# Mutations in a nanobody directed at a Phenylobacterium chemotaxis protein

Target, a chemotaxis protein from Phenylobacterium: MRMAQVAALAPPVLAALAAETEHAGGLCARLEELVSRLTTNAQGEVRELALSEAQTLDVLTQHLDSLTSFMRGLSDQLTHARNVDTDALLAQVPLGDLASRLRAVLHDATLIPPPPDAESGDLDLF

Starting nanobody, numbered sequentially along the chain: QVQLQESGGGLVQAGGSLRLSCAASGNNSSVYSVGWYRQAPGKEREFVAAILYSGITFYADSVKGRFTISRDNAKNTVYLQMNSLKPEDTAVYYCASLLKTYWGQGTQVTVSS

Co-folded model of the target and the binder:
């Protein structure tokens, strides 16, 4: 029962989190546009700083878009009650560094043995 | 690994035009933010133009109004359209990711007077 209840909540929670990261990505895109307009009239050192800040916002936008894509894709897979293929989802993530970090975390999670079931002990599991 | 390959350089008369291409290939080769840089003999490499993941573009003052950067995501290629070329535009042109992980080999542009 408890595991089934958690499984039923994961897709809508993931979809909600994807929507929040998508919203944050939109705010970052607006900031990138503002920085670009301010940079248009900048000169010399100020323009170099503005280009650097635009690059920082661009990386943040890629990060948020990547998280949005991954969480939405995972929510869709879980909704259809099929085997989850995180490698396929990660292949579509635009930011390669993020995809690599996520892949490492997921690999480590599959290598960690589950805690010993109390034998099935479970018995009276809690 | 991602590999970047420039093409489109050559010899052109002052006032002429060239279009450079920067094609990305290899594993995980989606085009992200790309910049064009150039290096003339005996000078340091300098920034020319960039296009961000979001599509925002930047230009060095020396090329603004003459050069245009654009991207074709379906072909994983960034273009630099170079119009009204001047002898001082003569250089080896390089494309690079703005995260600076990958660089192309460079393509020679020579503008004769």
């Amino acid at each position: 029962m408890r595991m089934a209840q958690v499984a039923a909540l994961a897709p809508p929670v993931l979809a909600a989190l994807a929507a929040e990261t998508e919203h944050a990505g939109g705010l970052c895109a607006r900031l990138e546009e503002l920085v670009s307009r301010l940079t248009t009239n900048a000169q010399g050192e100020v323009r170099e700083l503005a280009l650097s800040e635009a690059q920082t916002l661009d990386v943040l936008t890629q990060h948020l878009d990547s998280l949005t894509s991954f969480m939405r894709g995972l929510s869709d897979q879980l909704t259809h009650a099929r085997n989850v293929d995180t490698d396929a989802l990660l292949a579509q993530v635009p930011l390669g560094d993020l995809a690599s970090r996520l892949r490492a975390v997921l690999h480590d999670a599959t290598l960690i043995p589950p805690p010993p079931d109390a034998e099935s002990g479970d018995l009276d599991l809690f | 690994q991602v590999q970047l390959q420039e093409s489109g350089g050559g010899l052109v008369q002052a006032g002429g035009s060239l279009r450079l291409s920067c094609a990305a290939s290899g594993n995980n080769s989606s085009v992200y933010s790309v910049g064009w840089y150039r290096q003339a003999p005996g000078k340091e490499r300098e920034f020319v133009a960039a296009i961000l993941y979001s599509g925002i573009t930047f230009y060095a003052d020396s090329v603004k109004g003459r050069f245009t950067i654009s991207r074709d995501n379906a072909k994983n290629t960034v273009y630099l359209q170079m119009n009204s070329l001047k002898p001082e535009d003569t250089a080896v042109y390089y494309c690079a990711s703005l995260l600076k992980t990958y660089w192309g080999q460079g393509t020679q542009v020579t503008v004769s007077s």

All structures and binding effects described here are computed predictions, not experimental findings.

## Design 1: p.Tyr53Ser

Binder Tyr53, in CDR2, lies against target Thr61, Gln62 and Asp65, hydrogen-bonding to Asp65 and, through its backbone, to Asp58. In the p.Tyr53Ser variant, the predicted interaction is roughly preserved, and the starting nanobody remains the reference, meaning the best design so far. Serine keeps the backbone bond and the Gln62 contact, and its extra hydrogen bond to Asp58 may offset the lost ring.

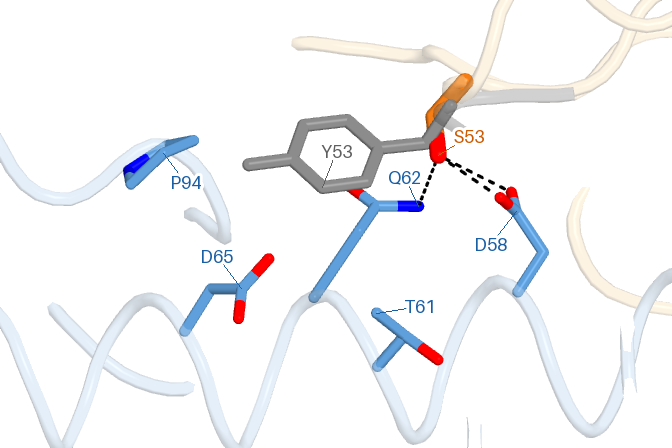
Binder p.Tyr53Ser, with the old side chain gray, the new one orange, and target Asp58, Thr61, Gln62 and Asp65 blue. Dashes in these pictures mark polar contacts in a single prediction; the text goes by what most predictions agree on, which may be fewer bonds.

## Design 2: p.Ser54Pro

Binder Ser54, in CDR2, hydrogen-bonds to target Glu32 and, through its backbone, to Asp58. With p.Ser54Pro included, the binder is expected to underperform the reference. No reliable bound arrangement emerges, plausibly because proline has neither a hydroxyl nor a backbone NH to offer these carboxylates.

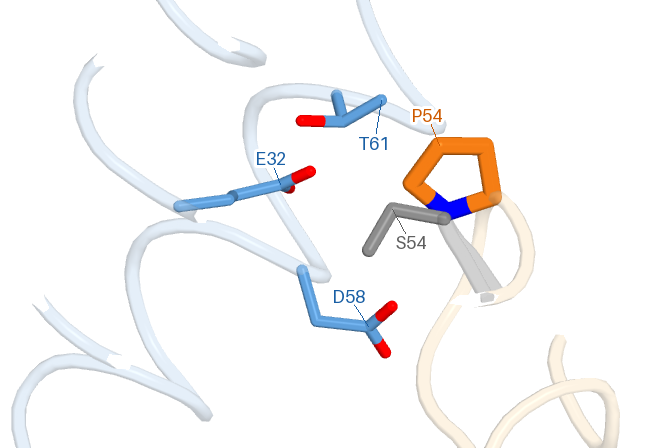
Binder p.Ser54Pro beside target Glu32, Asp58 and Thr61.

## Design 3: p.Ser54Asp

Aspartate now replaces the same serine, the partner of target Glu32 and Asp58. Following p.Ser54Asp, predicted affinity decreases relative to the reference. The binding geometry is uncertain, but a negative charge between two acids is probably repelled.

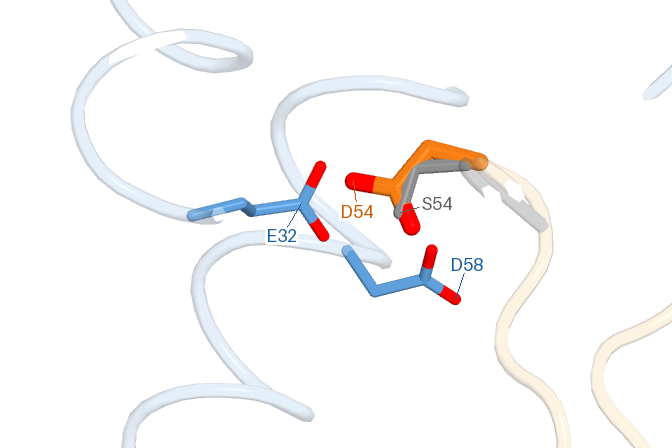
Binder p.Ser54Asp laid onto the earlier pose, with target Glu32 and Asp58.

## Design 4: p.Leu99Phe

Binder Leu99, in CDR3, only grazes target Gln55 and Val59. The predicted affinity conferred by p.Leu99Phe far exceeds that of the reference, and the mutation is carried forward. Phe99 rests against Gln55 and hydrogen-bonds to it through the binder backbone, while binder Tyr53 gains contact with target Pro94. The broad ring likely seats CDR3 more firmly against the helix.

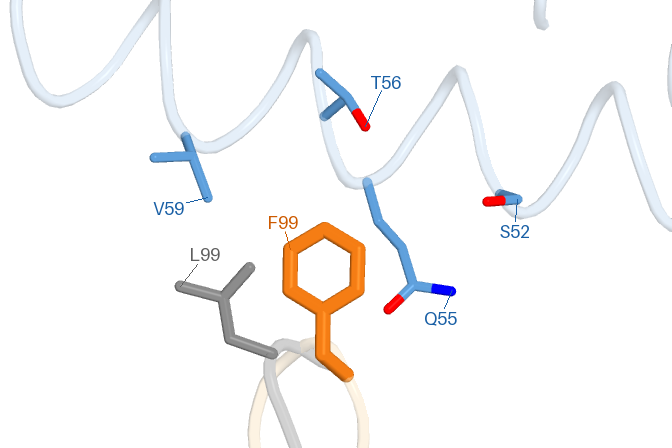
Binder p.Leu99Phe near target Gln55, Thr56 and Val59, with the old binder laid onto the new pose.

## Design 5: p.Phe99Ala

Alanine removes the ring that binder Phe99 lays against target Gln55. With p.Phe99Ala, affinity is expected to decrease. The binder shifts and Ala99 makes no lasting contact, suggesting that a methyl group is too small to hold this site.

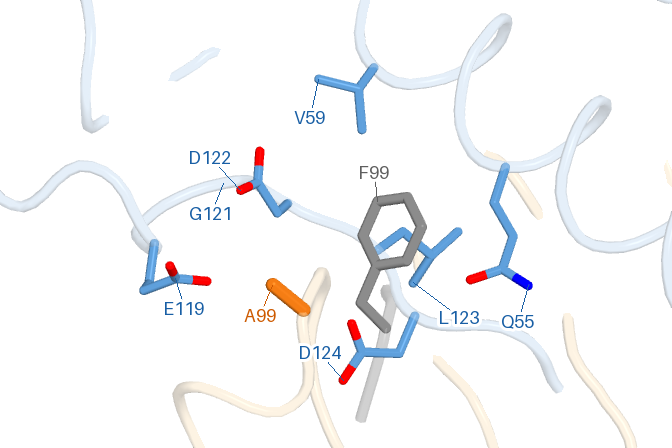
Binder p.Phe99Ala with target residues including Gln55 and Val59.

## Design 6: p.Tyr53Phe

In the reference, binder Tyr53 touches target Thr61, Gln62 and Pro94 and hydrogen-bonds to Asp58 and Asp65. The mutation p.Tyr53Phe removes only its hydroxyl. Predicted affinity: greatly worsened. The binder cannot be placed with confidence, which suggests that the hydroxyl, the likely partner of Asp65, matters when a ring occupies this polar site.

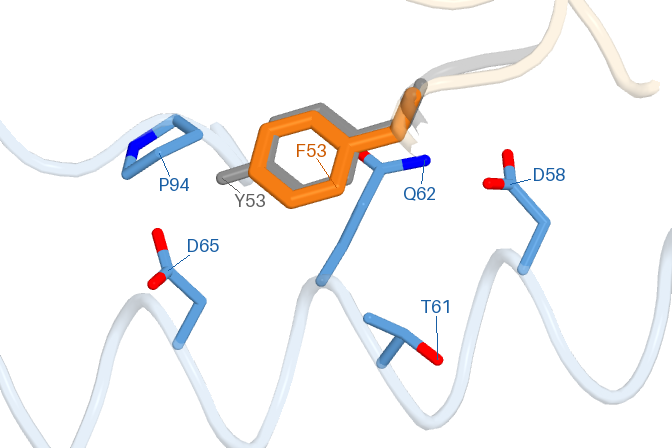
Binder p.Tyr53Phe among target Asp58, Thr61, Gln62, Asp65 and Pro94.

## Design 7: p.Leu52His

Binder Leu52, in CDR2, sits against target Ala54 and Asp58. In the p.Leu52His variant, the modelled interaction is severely weakened. No dependable complex results; the flat, polar imidazole may fit poorly in a space that suits an aliphatic side chain.

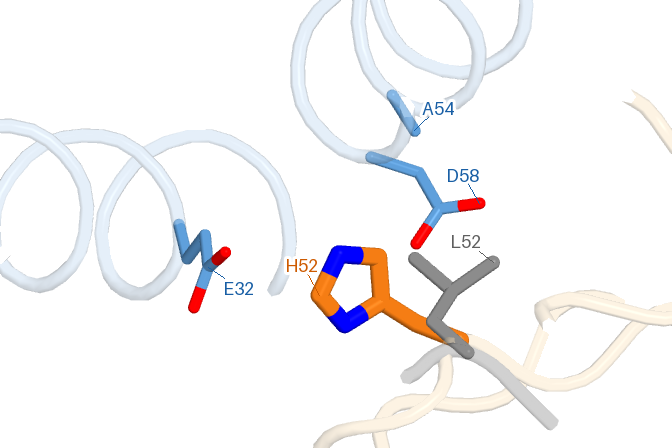
Binder p.Leu52His near target Glu32, Ala54 and Asp58.

## Design 8: p.Phe58Glu

Binder Phe58, in CDR2, covers target Ser36, Thr39, Leu51 and Ala54. As long as it carries p.Phe58Glu, the binder is predicted to fall short of the reference. Glutamate hydrogen-bonds to Ser36 and still reaches Thr39 and Leu51 but loses Ala54, while binder Phe99 gains target Val59. These gains apparently cannot repay placing a charge on a partly hydrophobic patch.

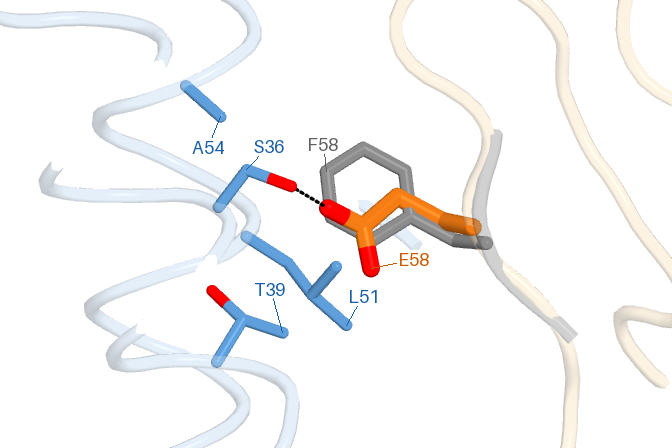
Binder p.Phe58Glu with target Ser36, Thr39, Leu51 and Ala54.

## Design 9: p.Tyr53Ser

Serine again replaces binder Tyr53, which now, with Phe99 present, reaches target Pro94 as well as Asp58, Thr61, Gln62 and Asp65. Following p.Tyr53Ser, computed affinity drops sharply from that of the reference. The bound geometry is unresolved. Since the starting nanobody tolerates this mutation, the arrangement adopted with Phe99 seems to depend more heavily on tyrosine.

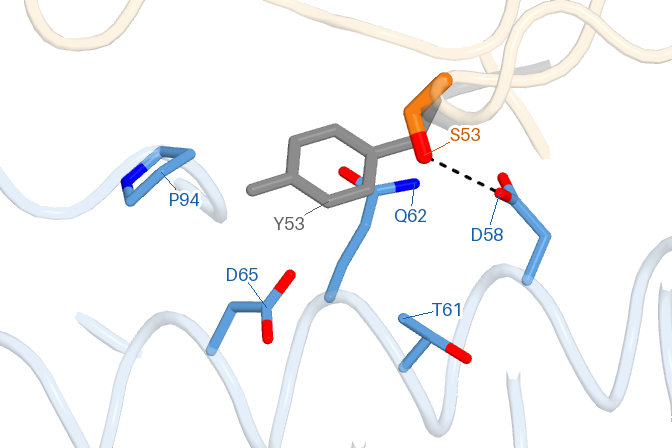
Binder p.Tyr53Ser beside target Asp58, Thr61, Gln62, Asp65 and Pro94.

## Design 10: p.Ser33Lys

Binder Ser33, in CDR1, hydrogen-bonds to target Asp58 and Gln62. The modelled affinity conferred by p.Ser33Lys trails far behind that of the reference. No trustworthy placement is found. Although lysine complements the charge of Asp58, it is probably too long for this close approach.

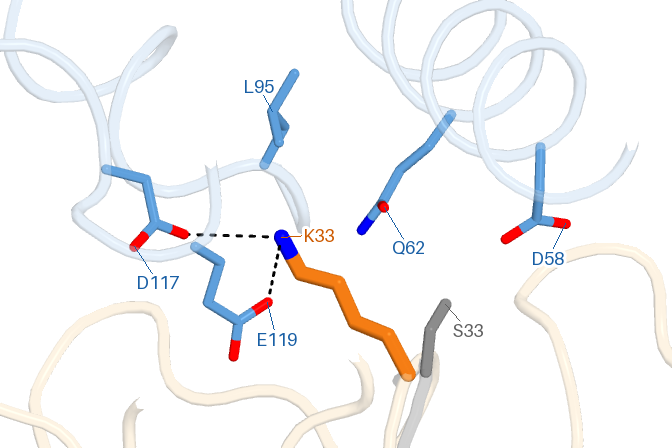
Binder p.Ser33Lys with target residues including Asp58 and Gln62.

## Design 11: p.Phe99Ile

A branched aliphatic side chain replaces binder Phe99 beside target Gln55. In the event of p.Phe99Ile, affinity is predicted to decrease. The binder moves, Ile99 meets target Val59 instead, and binder Leu98 also loses Gln55. Hydrophobicity alone seems insufficient without the ring's shape.

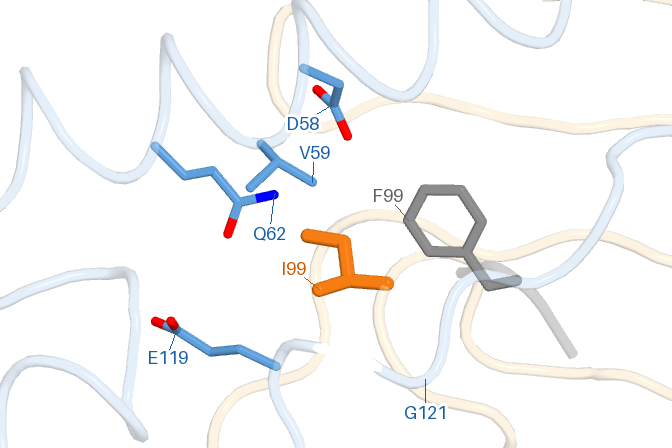
Binder p.Phe99Ile near target Asp58, Val59 and Gln62, with the old binder laid onto the new pose.

## Design 12: p.Asn28Met

Binder Asn28, in CDR1, lightly brushes target Gly96, Ser100 and Arg103, and p.Asn28Met makes it nonpolar. Predicted affinity: worsened. Methionine finds no stable partner. Losing the polar amide may matter, but such faint contacts do not clearly explain the result.

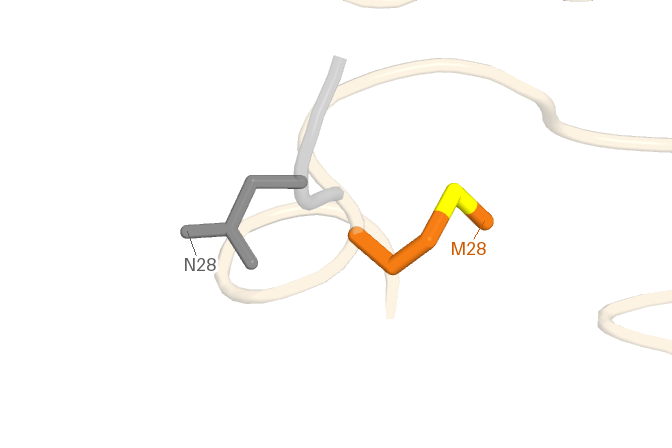
Binder p.Asn28Met, with the old binder laid onto the new pose and no target residue close enough to draw.

## Design 13: p.Phe99Glu

Glutamate puts a charge where binder Phe99 meets target Gln55. In the p.Phe99Glu variant, the predicted interaction is weakened. Glu99 touches target Val59 but loses both the packing and the backbone bond with Gln55, presumably because a flexible acid cannot reproduce an aromatic face.

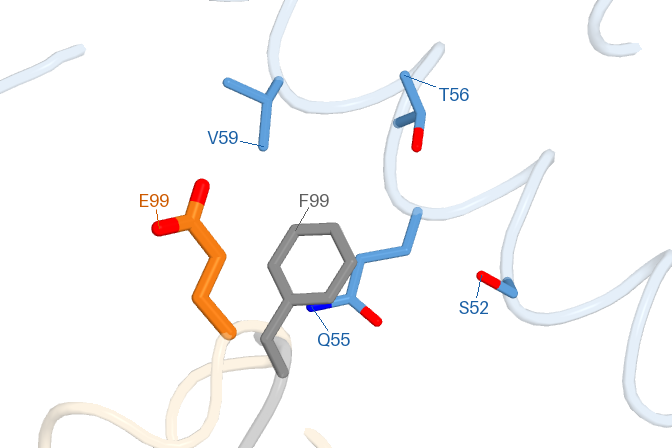
Binder p.Phe99Glu beside target Ser52, Gln55, Thr56 and Val59.

## Design 14: p.Leu98Gly

Binder Leu98, in CDR3, leans on target Gln55 and Asp58. With p.Leu98Gly included, the binder is expected to underperform the reference. Gly98 makes no persistent contact, binder Phe99 loses its bond to Gln55, and binder Tyr53 leaves target Pro94. Binder Asn28 now bonds to the backbones of target Leu90 and Val93, and binder Ser30 meets Pro94. Leucine thus appears to brace neighbouring contacts that these additions cannot replace.

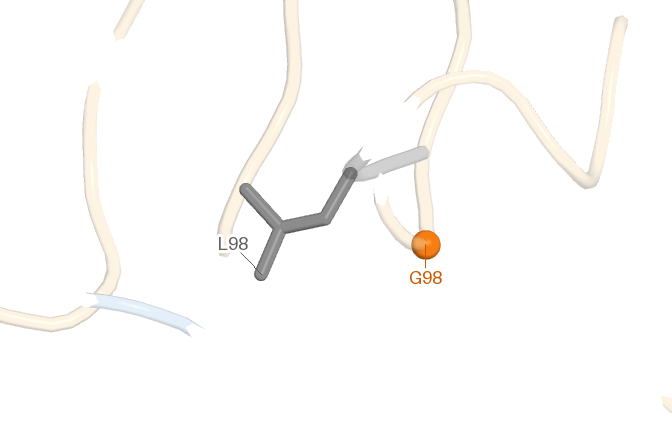
Binder p.Leu98Gly, with the old binder laid onto the new pose and no target residue close enough to draw.

## Design 15: p.Phe99Met

Methionine substitutes a flexible nonpolar chain for binder Phe99 at target Gln55. Following p.Phe99Met, modelled affinity falls below that of the reference. Met99 touches target Gln55 and Val59, but the backbone bond disappears and binder Tyr53 loses target Pro94. A rigid ring may be needed to sustain both.

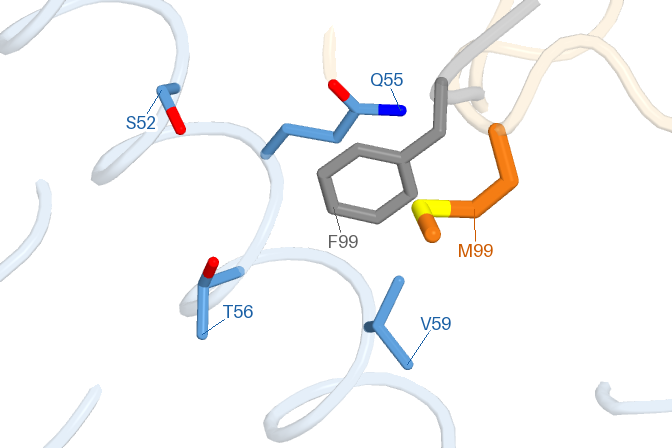
Binder p.Phe99Met with target Ser52, Gln55, Thr56 and Val59.

## Design 16: p.Asn28Gln

Glutamine lengthens binder Asn28, which skims target Gly96, Ser100 and Arg103. The predicted affinity conferred by p.Asn28Gln about equals that of the reference, which stays unchanged. Gln28 rests against Gly96. Taken with the methionine result, this hints that either amide suits this edge of the interface.

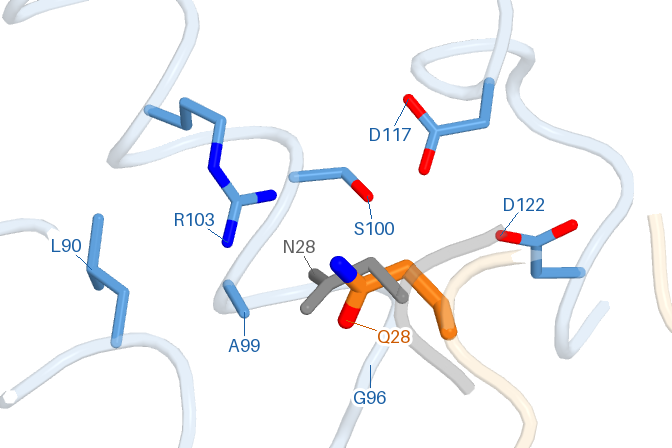
Binder p.Asn28Gln with target residues including Gly96, Ser100 and Arg103.

## Design 17: p.Phe99His

Histidine offers a smaller, polar ring where binder Phe99 contacts target Gln55. With p.Phe99His, affinity is expected to decrease. His99 still lies against Gln55, but hydrogen-bonds to the target's backbone, whereas Phe99 bonds through its own. The site seems to prefer a larger, nonpolar ring.

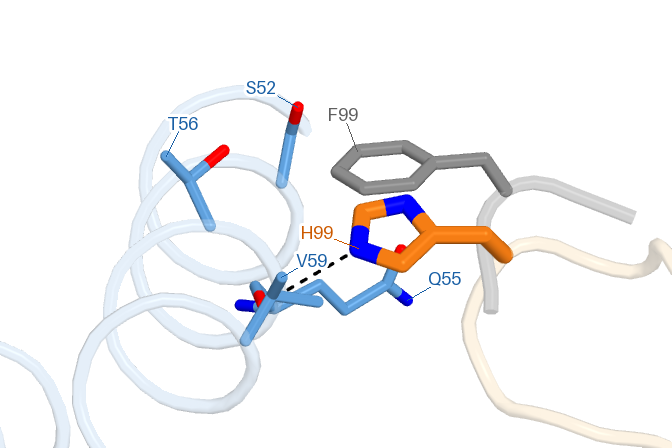
Binder p.Phe99His near target Ser52, Gln55, Thr56 and Val59.

## Design 18: p.Ala50Leu

Binder Ala50, in CDR2, has no consistent contact with the target, and p.Ala50Leu enlarges it. Predicted affinity: improved, so the mutation is carried forward. Leu50 reaches target Leu51 and Gln55, and binder Phe99 adds target Thr56. Leucine probably fills a gap beside existing hydrophobic contacts.

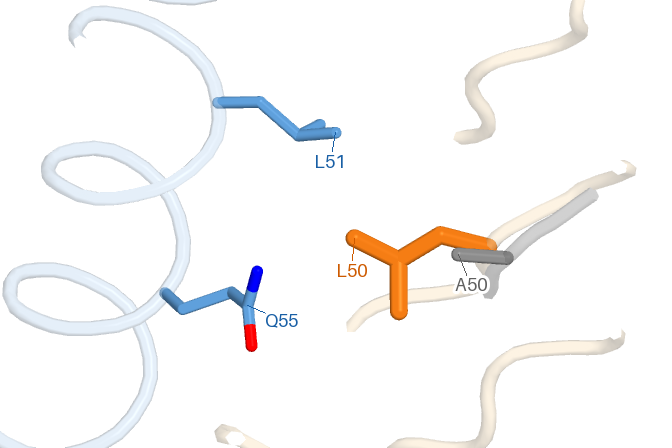
Binder p.Ala50Leu beside target Leu51 and Gln55.

## The p.Ala50Leu/p.Leu99Phe nanobody

The best design overall is p.Ala50Leu/p.Leu99Phe. It is predicted to bind far better than the starting nanobody, although its interface is modelled with only moderate confidence.

Final sequence: QVQLQESGGGLVQAGGSLRLSCAASGNNSSVYSVGWYRQAPGKEREFVALILYSGITFYADSVKGRFTISRDNAKNTVYLQMNSLKPEDTAVYYCASLFKTYWGQGTQVTVSS

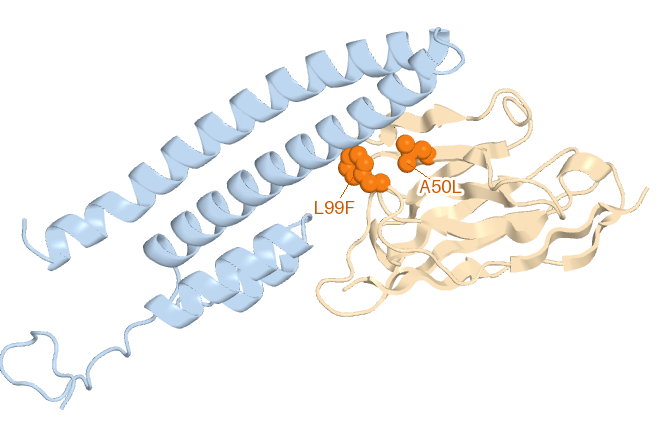
The final complex, with the target pale blue, the binder pale orange, and the side chains of p.Ala50Leu/p.Leu99Phe as orange spheres.

## What the target wants from a binder

The predictions favor nonpolar side chains along the target helix around Leu51, Ala54 and Gln55: leucine at binder positions 50, 52 and 98, and phenylalanine at 58 and 99. At position 99, phenylalanine outperforms every small, aliphatic, charged or polar alternative tried.

Around target Glu32, Asp58, Gln62 and Asp65, they favor neutral hydrogen-bond donors: small serines at binder positions 33 and 54 and, with Phe99 present, tyrosine at 53. Peripheral position 28 accepts either amide. Binder Phe47, Ile56 and Asp61 also contact the target, the last through a salt bridge to Arg47, but remain untested.

The predictions disfavor charges at binder positions 33, 54, 58 and 99, methionine at 28, histidine at 52, proline at 54, phenylalanine at 53, and truncation of 98 or 99. They also caution that a mutation tolerated in one background, such as p.Tyr53Ser, can be costly in another.